# Reading a nanobody interface, swap by swap

Our target, a transglutaminase-like superfamily protein: MAPEISERIKLFKMVRDIPYYIAVNEGEQGYECVTKPEMLSKLLRATGLKTRDIVCYFKWEDLSLPKKLLKISHDNPETHGYIEVFIPETNKWVKVDPNWDSRIDHPKIPIAEWDGLTDTKLAVIPIKTLSPEESTAFNSQDVGDEREKYMERNLQFFKALNKWLRSIRKPI

Our starting nanobody, numbered sequentially rather than by an antibody scheme: DVQLQESGGGLVQAGGSLRLSCAASGSSVFTILSGWWRQAPGKEREFVARIFIDGDAVLADSVKGRFTISIDSAENTLALQMNRLKPEDTAVYYCFAADFYDYWGQGTQVTVSS

Structure prediction before any mutation:
């Protein structure tokens, strides 16, 4: 039996509204485009829904971020993760992207709402989207030392992004 | 690492009651969504009940009115109260908890005799 639509929306909001945060310190827990979709996938699967991973490529410059932030060195293009959810009522896979939290108070940050049945907005503007099979393969790679190098290249950008997001959030 | 352990299973006559408990070792893992699934021999695993940390619960139609699910956050336990048991409730019952990680117990046998 498929979960009620209200339950799907509740789980989405619970994950979406964890403040978006890229871990920048050793051992720190992040809540961003890898972690949040993974968490939502597990929660929705626990209710009996099918999900699959989607990886896409995007450019930070295509987002409405402050110019000063974009001048800080960062990877381009970058990868972004979201999920697709199979909707029994319509027999379709729909895009579900829980990444930007709703406390972010900025008119050009695409905060997703989900009706439990159709696509959400995506957090980024994809320039290339991997197939579900390619996305699974991408997420299964052993990145080893490449993760540390990736973090070193992007560290100051992620710190600045986290700081900017914090400064524009509505109070609890 | 965190382990889930079920208890309270066993043999009971039809019409009877059992209370299943699921304890988490170490850290609390009943933080978002937790619940119970069951599997009878030769059948697919079947949803029984799930509960959000705020107390909202969903029960399978086959057990509504007979089963109750609850979380005791202080004891770090998940419970399933099963009343008016029927032979068709006979199954291995598995607890689960989901947040960033999936946690599943090893299962506990419930057998309901006629």
């Amino acid at each position: 039996m498929a979960p009620e639509i209200s339950e799907r929306i509740k789980l989405f909001k619970m994950v979406r509204d964890i403040p978006y945060y890229i871990a920048v310190n050793e051992g720190e827990q992040g809540y961003e485009c890898v972690t949040k979709p993974e968490m939502l996938s597990k929660l929705l699967r626990a209710t009996g829904l099918k999900t699959r991973d989607i990886v896409c490529y995007f450019k930070w410059e295509d987002l409405s971020l402050p110019k000063k932030l974009l001048k800080i060195s960062h990877d381009n293009p970058e990868t972004h993760g979201y999920i697709e959810v199979f909707i029994p009522e319509t027999n379709k896979w729909v895009k579900v992207d829980p990444n930007w939290d709703s406390r972010i108070d900025h008119p050009k940050i695409p905060i997703a709402e989900w009706d439990g049945l159709t696509d959400t907005k995506l957090a980024v503007i994809p320039i290339k989207t991997l197939s579900p099979e390619e996305s699974t393969a991408f997420n299964s790679q052993d990145v080893g030392d490449e993760r540390e190098k990736y973090m070193e290249r992007n560290l100051q950008f992620f710190k600045a992004l986290n700081k900017w997001l914090r400064s524009i959030r509505k109070p609890i | 690492d965190v382990q889930l352990q079920e208890s309270g299973g066993g043999l009971v006559q039809a019409g009877g009651s059992l209370r299943l408990s699921c304890a988490a070792s170490g850290s609390s893992v009943f933080t978002i969504l937790s619940g119970w699934w069951r599997q009878a021999p030769g059948k697919e695993r079947e949803f029984v009940a799930r509960i959000f940390i705020d107390g909202d619960a969903v029960l399978a139609d086959s057990v509504k009115g007979r089963f109750t699910i609850s979380i005791d956050s202080a004891e770090n336990t998940l419970a399933l109260q099963m009343n008016r048991l029927k032979p068709e409730d006979t199954a291995v019952y598995y607890c689960f908890a989901a947040d960033f990680y999936d946690y599943w117990g090893q299962g506990t046998q419930v057998t309901v005799s006629s």

The site is mostly helical. On the target, charged Glu7, Lys10 and Lys42 sit beside hydrophobic Leu11, Met14, Met39 and Leu43, facing the binder's three CDR loops. Every structure and outcome here is computed, and none is confirmed by experiment.

## 1. Positions 50 and 98

We swap arginine 50 to serine and alanine 98 to tryptophan. For this variant, predicted binding strength shrinks sharply. No reliable pose emerges. Serine cannot replace Arg50's salt bridge to target Glu7, and tryptophan may crowd target Leu43. We keep the starting design.

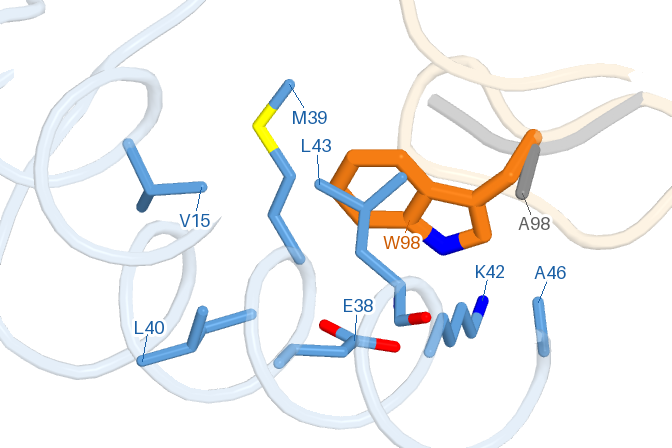
Alanine 98 (gray) to tryptophan (orange), overlaid on the earlier pose near target Lys42 and Leu43 (blue). Only one of the repeated predictions is pictured each time, with dashes for its possible hydrogen bonds; a bond that most other predictions lack is treated as absent in the text.

## 2. Positions 98 and 100

Now, in CDR3, alanine 98 to valine and phenylalanine 100 to serine. Here's the takeaway: predicted binding improves greatly. Valine keeps the contact with target Leu43 and adds Lys42, plausibly filling spare room. Serine gives up phenylalanine's packing on target Thr35 and only grazes the surface. The pair becomes the working design, though we cannot divide the credit.

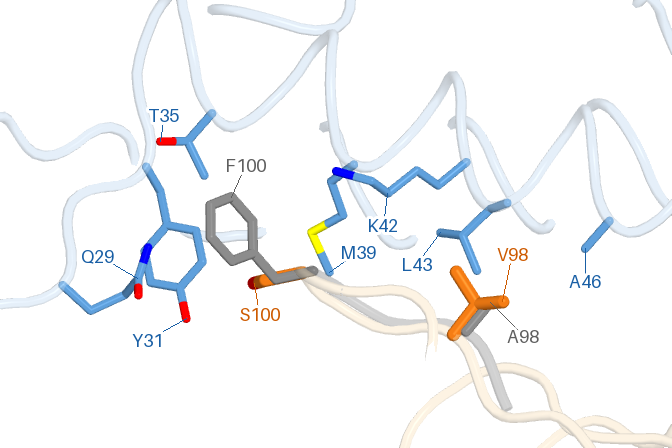
Alanine 98 to valine and phenylalanine 100 to serine, near target Thr35, Lys42 and Leu43.

## 3. Positions 33 and 50

In silico, leucine 33 to valine with arginine 50 to asparagine should lower affinity greatly. The model finds no convincing arrangement. Shorter valine may fall short of target Leu43, while asparagine lacks the charge to pair with target Glu7. We drop both.

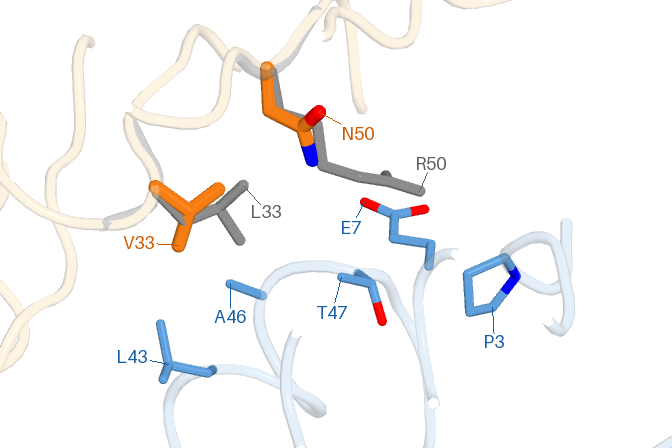
Leucine 33 to valine and arginine 50 to asparagine, overlaid on the earlier pose near target Glu7 and Leu43.

## 4. Positions 33 and 56

Carrying leucine 33 to glutamate and aspartate 56 to asparagine, the binder is predicted to attach far less firmly. Its placement is uncertain. We have put charge where leucine met target Leu43 and neutralized a partner of target Lys10; either could hurt.

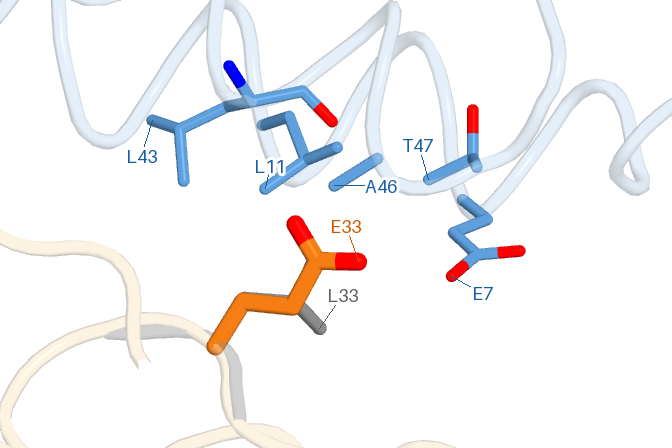
Leucine 33 to glutamate, overlaid on the earlier pose near target Leu11 and Leu43.

## 5. Positions 56 and 98

With aspartate 56 to glutamate and valine 98 to asparagine, modelled binding strength shrinks. Glutamate preserves the salt bridge to target Lys10. Polar asparagine leaves target Lys42 and only brushes Leu43, making it the likelier culprit, despite new contacts from neighboring binder residues.

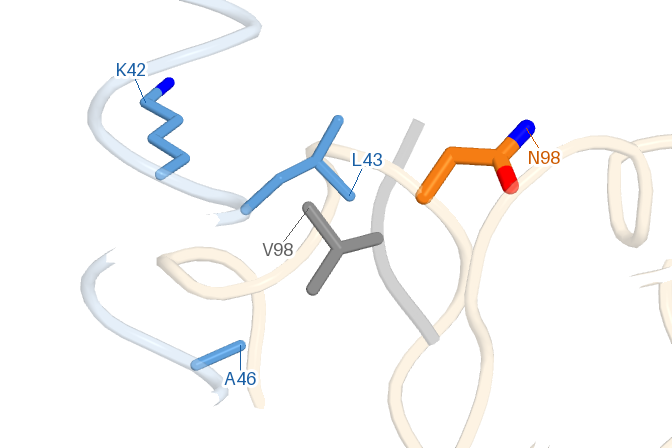
Valine 98 to asparagine, near target Lys42 and Leu43.

## 6. Positions 53 and 58

Take isoleucine 53 to tryptophan and valine 58 to histidine, in CDR2: predicted binding deteriorates. Both originals scarcely meet the target. Tryptophan now rests on its Lys10 and Met14, and histidine hydrogen-bonds to its Glu7. But binder Phe52 loses Met14, so the additions may disturb an existing fit.

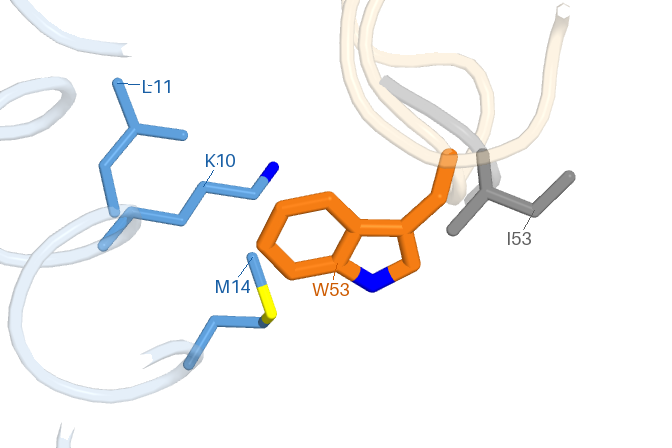
Isoleucine 53 to tryptophan, near target Lys10 and Met14.

## 7. Position 54

In silico, aspartate 54 to leucine should lower affinity sharply. No dependable pose remains. Leucine cannot form aspartate's salt bridge with target Lys10, and since this swap comes alone, we can infer that the pairing matters.

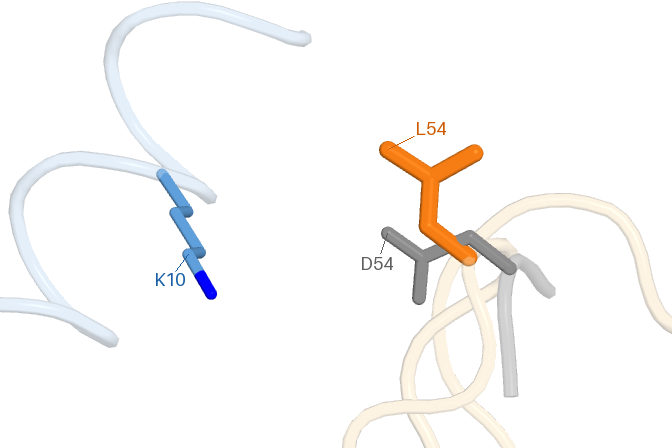
Aspartate 54 to leucine, near target Lys10.

## 8. Positions 100 and 102

Carrying serine 100 to leucine and aspartate 102 to glutamate, the binder is expected to attach more firmly. Where serine merely skimmed, leucine settles against target Gln29 and Met39, with a backbone hydrogen bond to Lys42. Glutamate lies against Lys42, as aspartate did. Leucine's added packing is the likelier explanation, and both swaps join the working design.

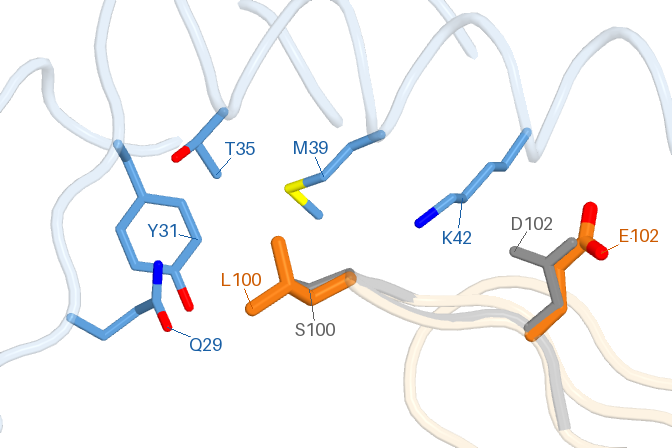
Serine 100 to leucine and aspartate 102 to glutamate, near target Gln29, Met39 and Lys42.

## 9. Position 50

For the arginine 50 to lysine variant, computed binding strength shrinks dramatically. The salt bridge to target Glu7 survives, but contact with Thr47 goes, and binder Ile32 and Phe52 both lose target Met14. Charge alone seems insufficient: arginine's longer reach and flat tip may help seat the whole interface.

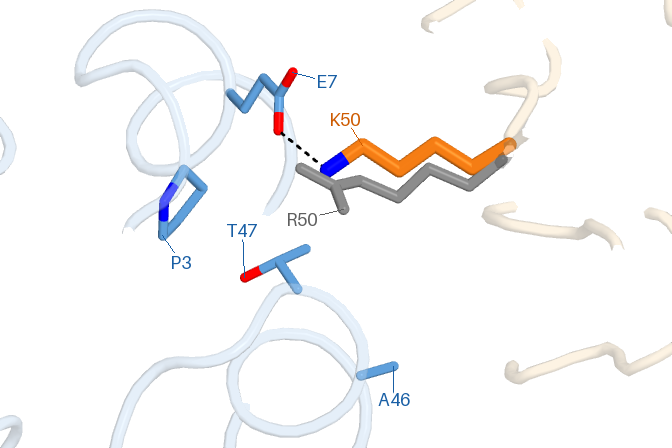
Arginine 50 to lysine, near target Glu7 and Thr47.

## 10. Positions 52 and 56

Here's the takeaway for phenylalanine 52 to arginine with aspartate 56 to lysine: predicted binding deteriorates badly. Both newcomers form salt bridges with target Glu4. However, phenylalanine's packing on target Leu11 and Met14 disappears, as does aspartate's bridge to Lys10. Arginine also sits near that lysine, probably repelling it.

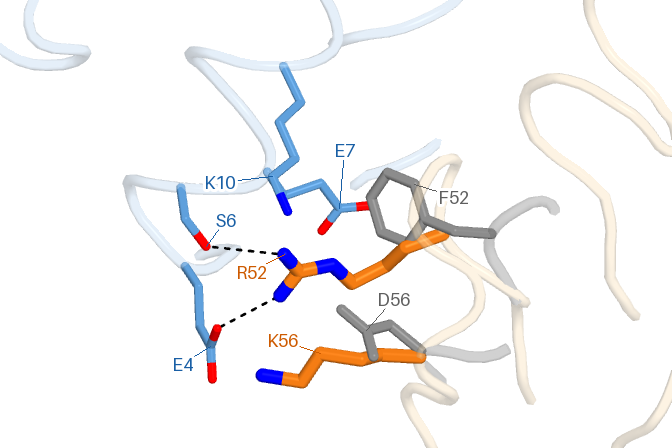
Phenylalanine 52 to arginine and aspartate 56 to lysine, with the old binder overlaid on the new pose near target Glu4 and Lys10.

## 11. Positions 52 and 56

In silico, phenylalanine 52 to valine with aspartate 56 to tryptophan should leave affinity about the same. Valine retains only target Met14. Tryptophan trades the salt bridge for packing on target Glu4, Glu7 and Lys10, perhaps covering ground that phenylalanine vacates. The working design stays.

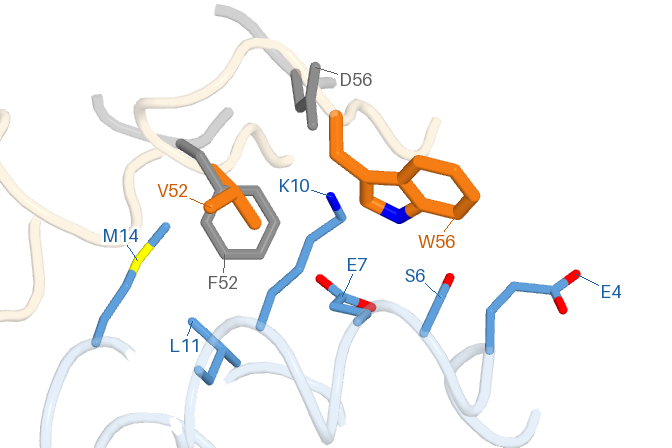
Phenylalanine 52 to valine and aspartate 56 to tryptophan, near target Glu7, Lys10 and Met14.

## 12. Position 99

Carrying aspartate 99 to glycine, the binder is predicted to attach more firmly. Either residue hardly reaches target Met39, and binder Glu102 loses target Lys42, so contacts don't explain this. Glycine may let CDR3 relax. It joins the working design.

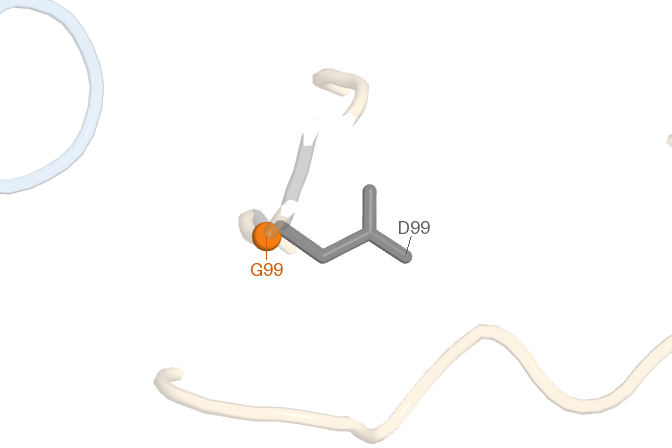
Aspartate 99 to glycine, with no target residue close enough to draw.

## 13. Positions 32 and 50

With isoleucine 32 to phenylalanine and arginine 50 to tyrosine, predicted binding strength shrinks steeply. Phenylalanine adds target Ile18 and Met39 to isoleucine's contacts, though binder Leu33 loses target Leu43. Tyrosine still touches target Thr47 but offers Glu7 a hydrogen bond instead of a salt bridge. Losing arginine may outweigh the extra packing.

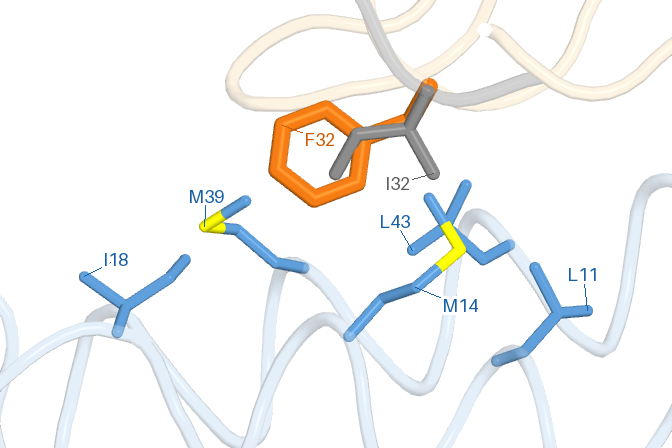
Isoleucine 32 to phenylalanine, near target Met14, Ile18, Met39 and Leu43.

## 14. Position 32

Here's the takeaway for isoleucine 32 to glutamine, in CDR1: modelled binding deteriorates. Glutamine keeps target Met14 but exchanges Leu43 for Met39, which binder Leu100 then loses. A polar amide probably suits this oily patch poorly.

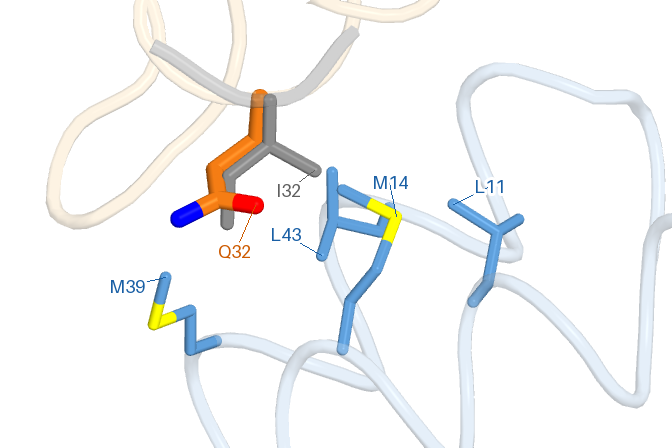
Isoleucine 32 to glutamine, near target Met14, Met39 and Leu43.

## 15. Positions 98 and 100

In silico, valine 98 to alanine with leucine 100 to phenylalanine should lower affinity greatly. These are the starting residues again. Phenylalanine adds target Tyr31 and Thr35, but alanine loses Lys42 and barely reaches Leu43. Together with step 5, this suggests that valine's packing matters, though the ring may share the blame.

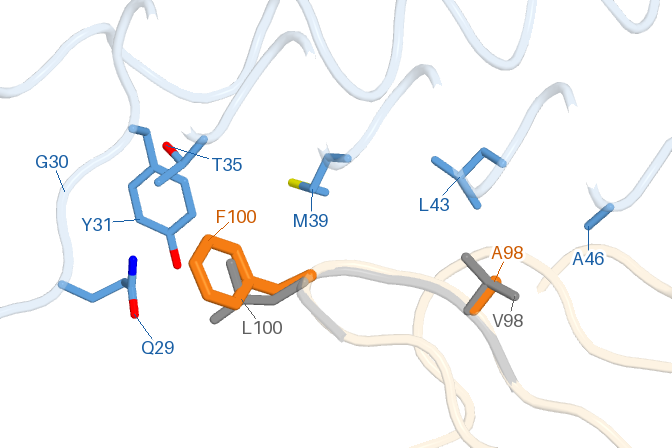
Valine 98 to alanine and leucine 100 to phenylalanine, near target Tyr31, Thr35 and Leu43.

## 16. Position 52

Carrying phenylalanine 52 to leucine, the binder is expected to attach with roughly equal firmness. Leucine holds target Lys10 and Leu11 while releasing Glu7 and Met14. The ring appears dispensable, but without a gain we keep phenylalanine.

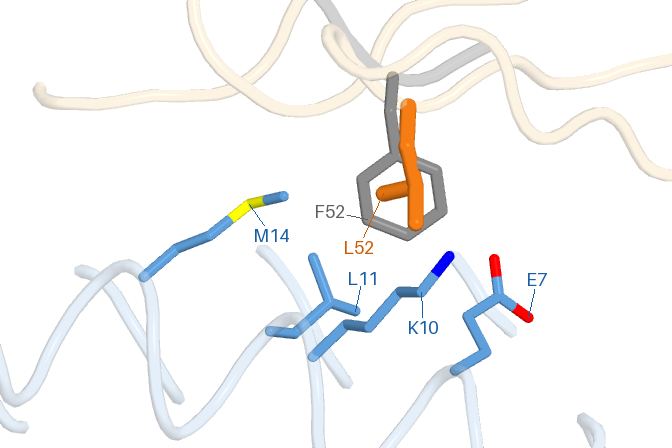
Phenylalanine 52 to leucine, near target Lys10, Leu11 and Met14.

## What this target wants

Our best design carries Val98, Gly99, Leu100 and Glu102, and is predicted to bind far better than the start, with a confidently modelled interface.

Its sequence: DVQLQESGGGLVQAGGSLRLSCAASGSSVFTILSGWWRQAPGKEREFVARIFIDGDAVLADSVKGRFTISIDSAENTLALQMNRLKPEDTAVYYCFAVGLYEYWGQGTQVTVSS

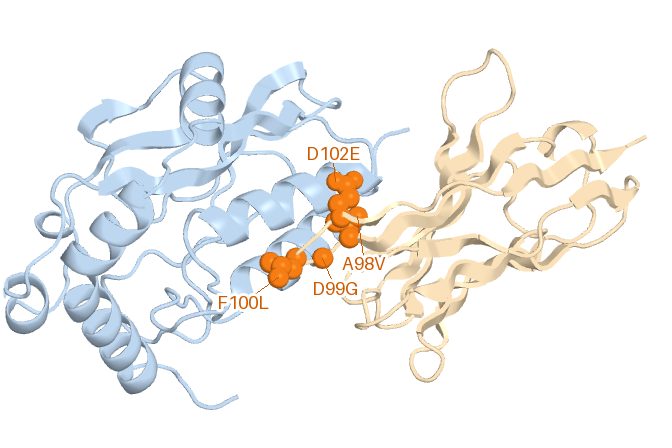
The final complex, target pale blue and binder pale orange, with changed side chains as orange spheres.

The predictions favor two charged anchors in CDR2: Arg50 against target Glu7, where even lysine falls short, and Asp54 against target Lys10. Binder Asp56 also pairs with Lys10 but looks more negotiable, and position 52 accepts a smaller hydrophobic side chain.

Around the target's Met14, Met39 and Leu43, they favor hydrophobic residues of moderate size: the binder's Ile32, Leu33, Val98 and Leu100, with glycine at 99. The evidence for Leu33, Val98 and Leu100 comes only from paired swaps.

They argue against polar side chains facing Leu43, positive charge beside Lys10, and added bulk that gains contacts while displacing established ones.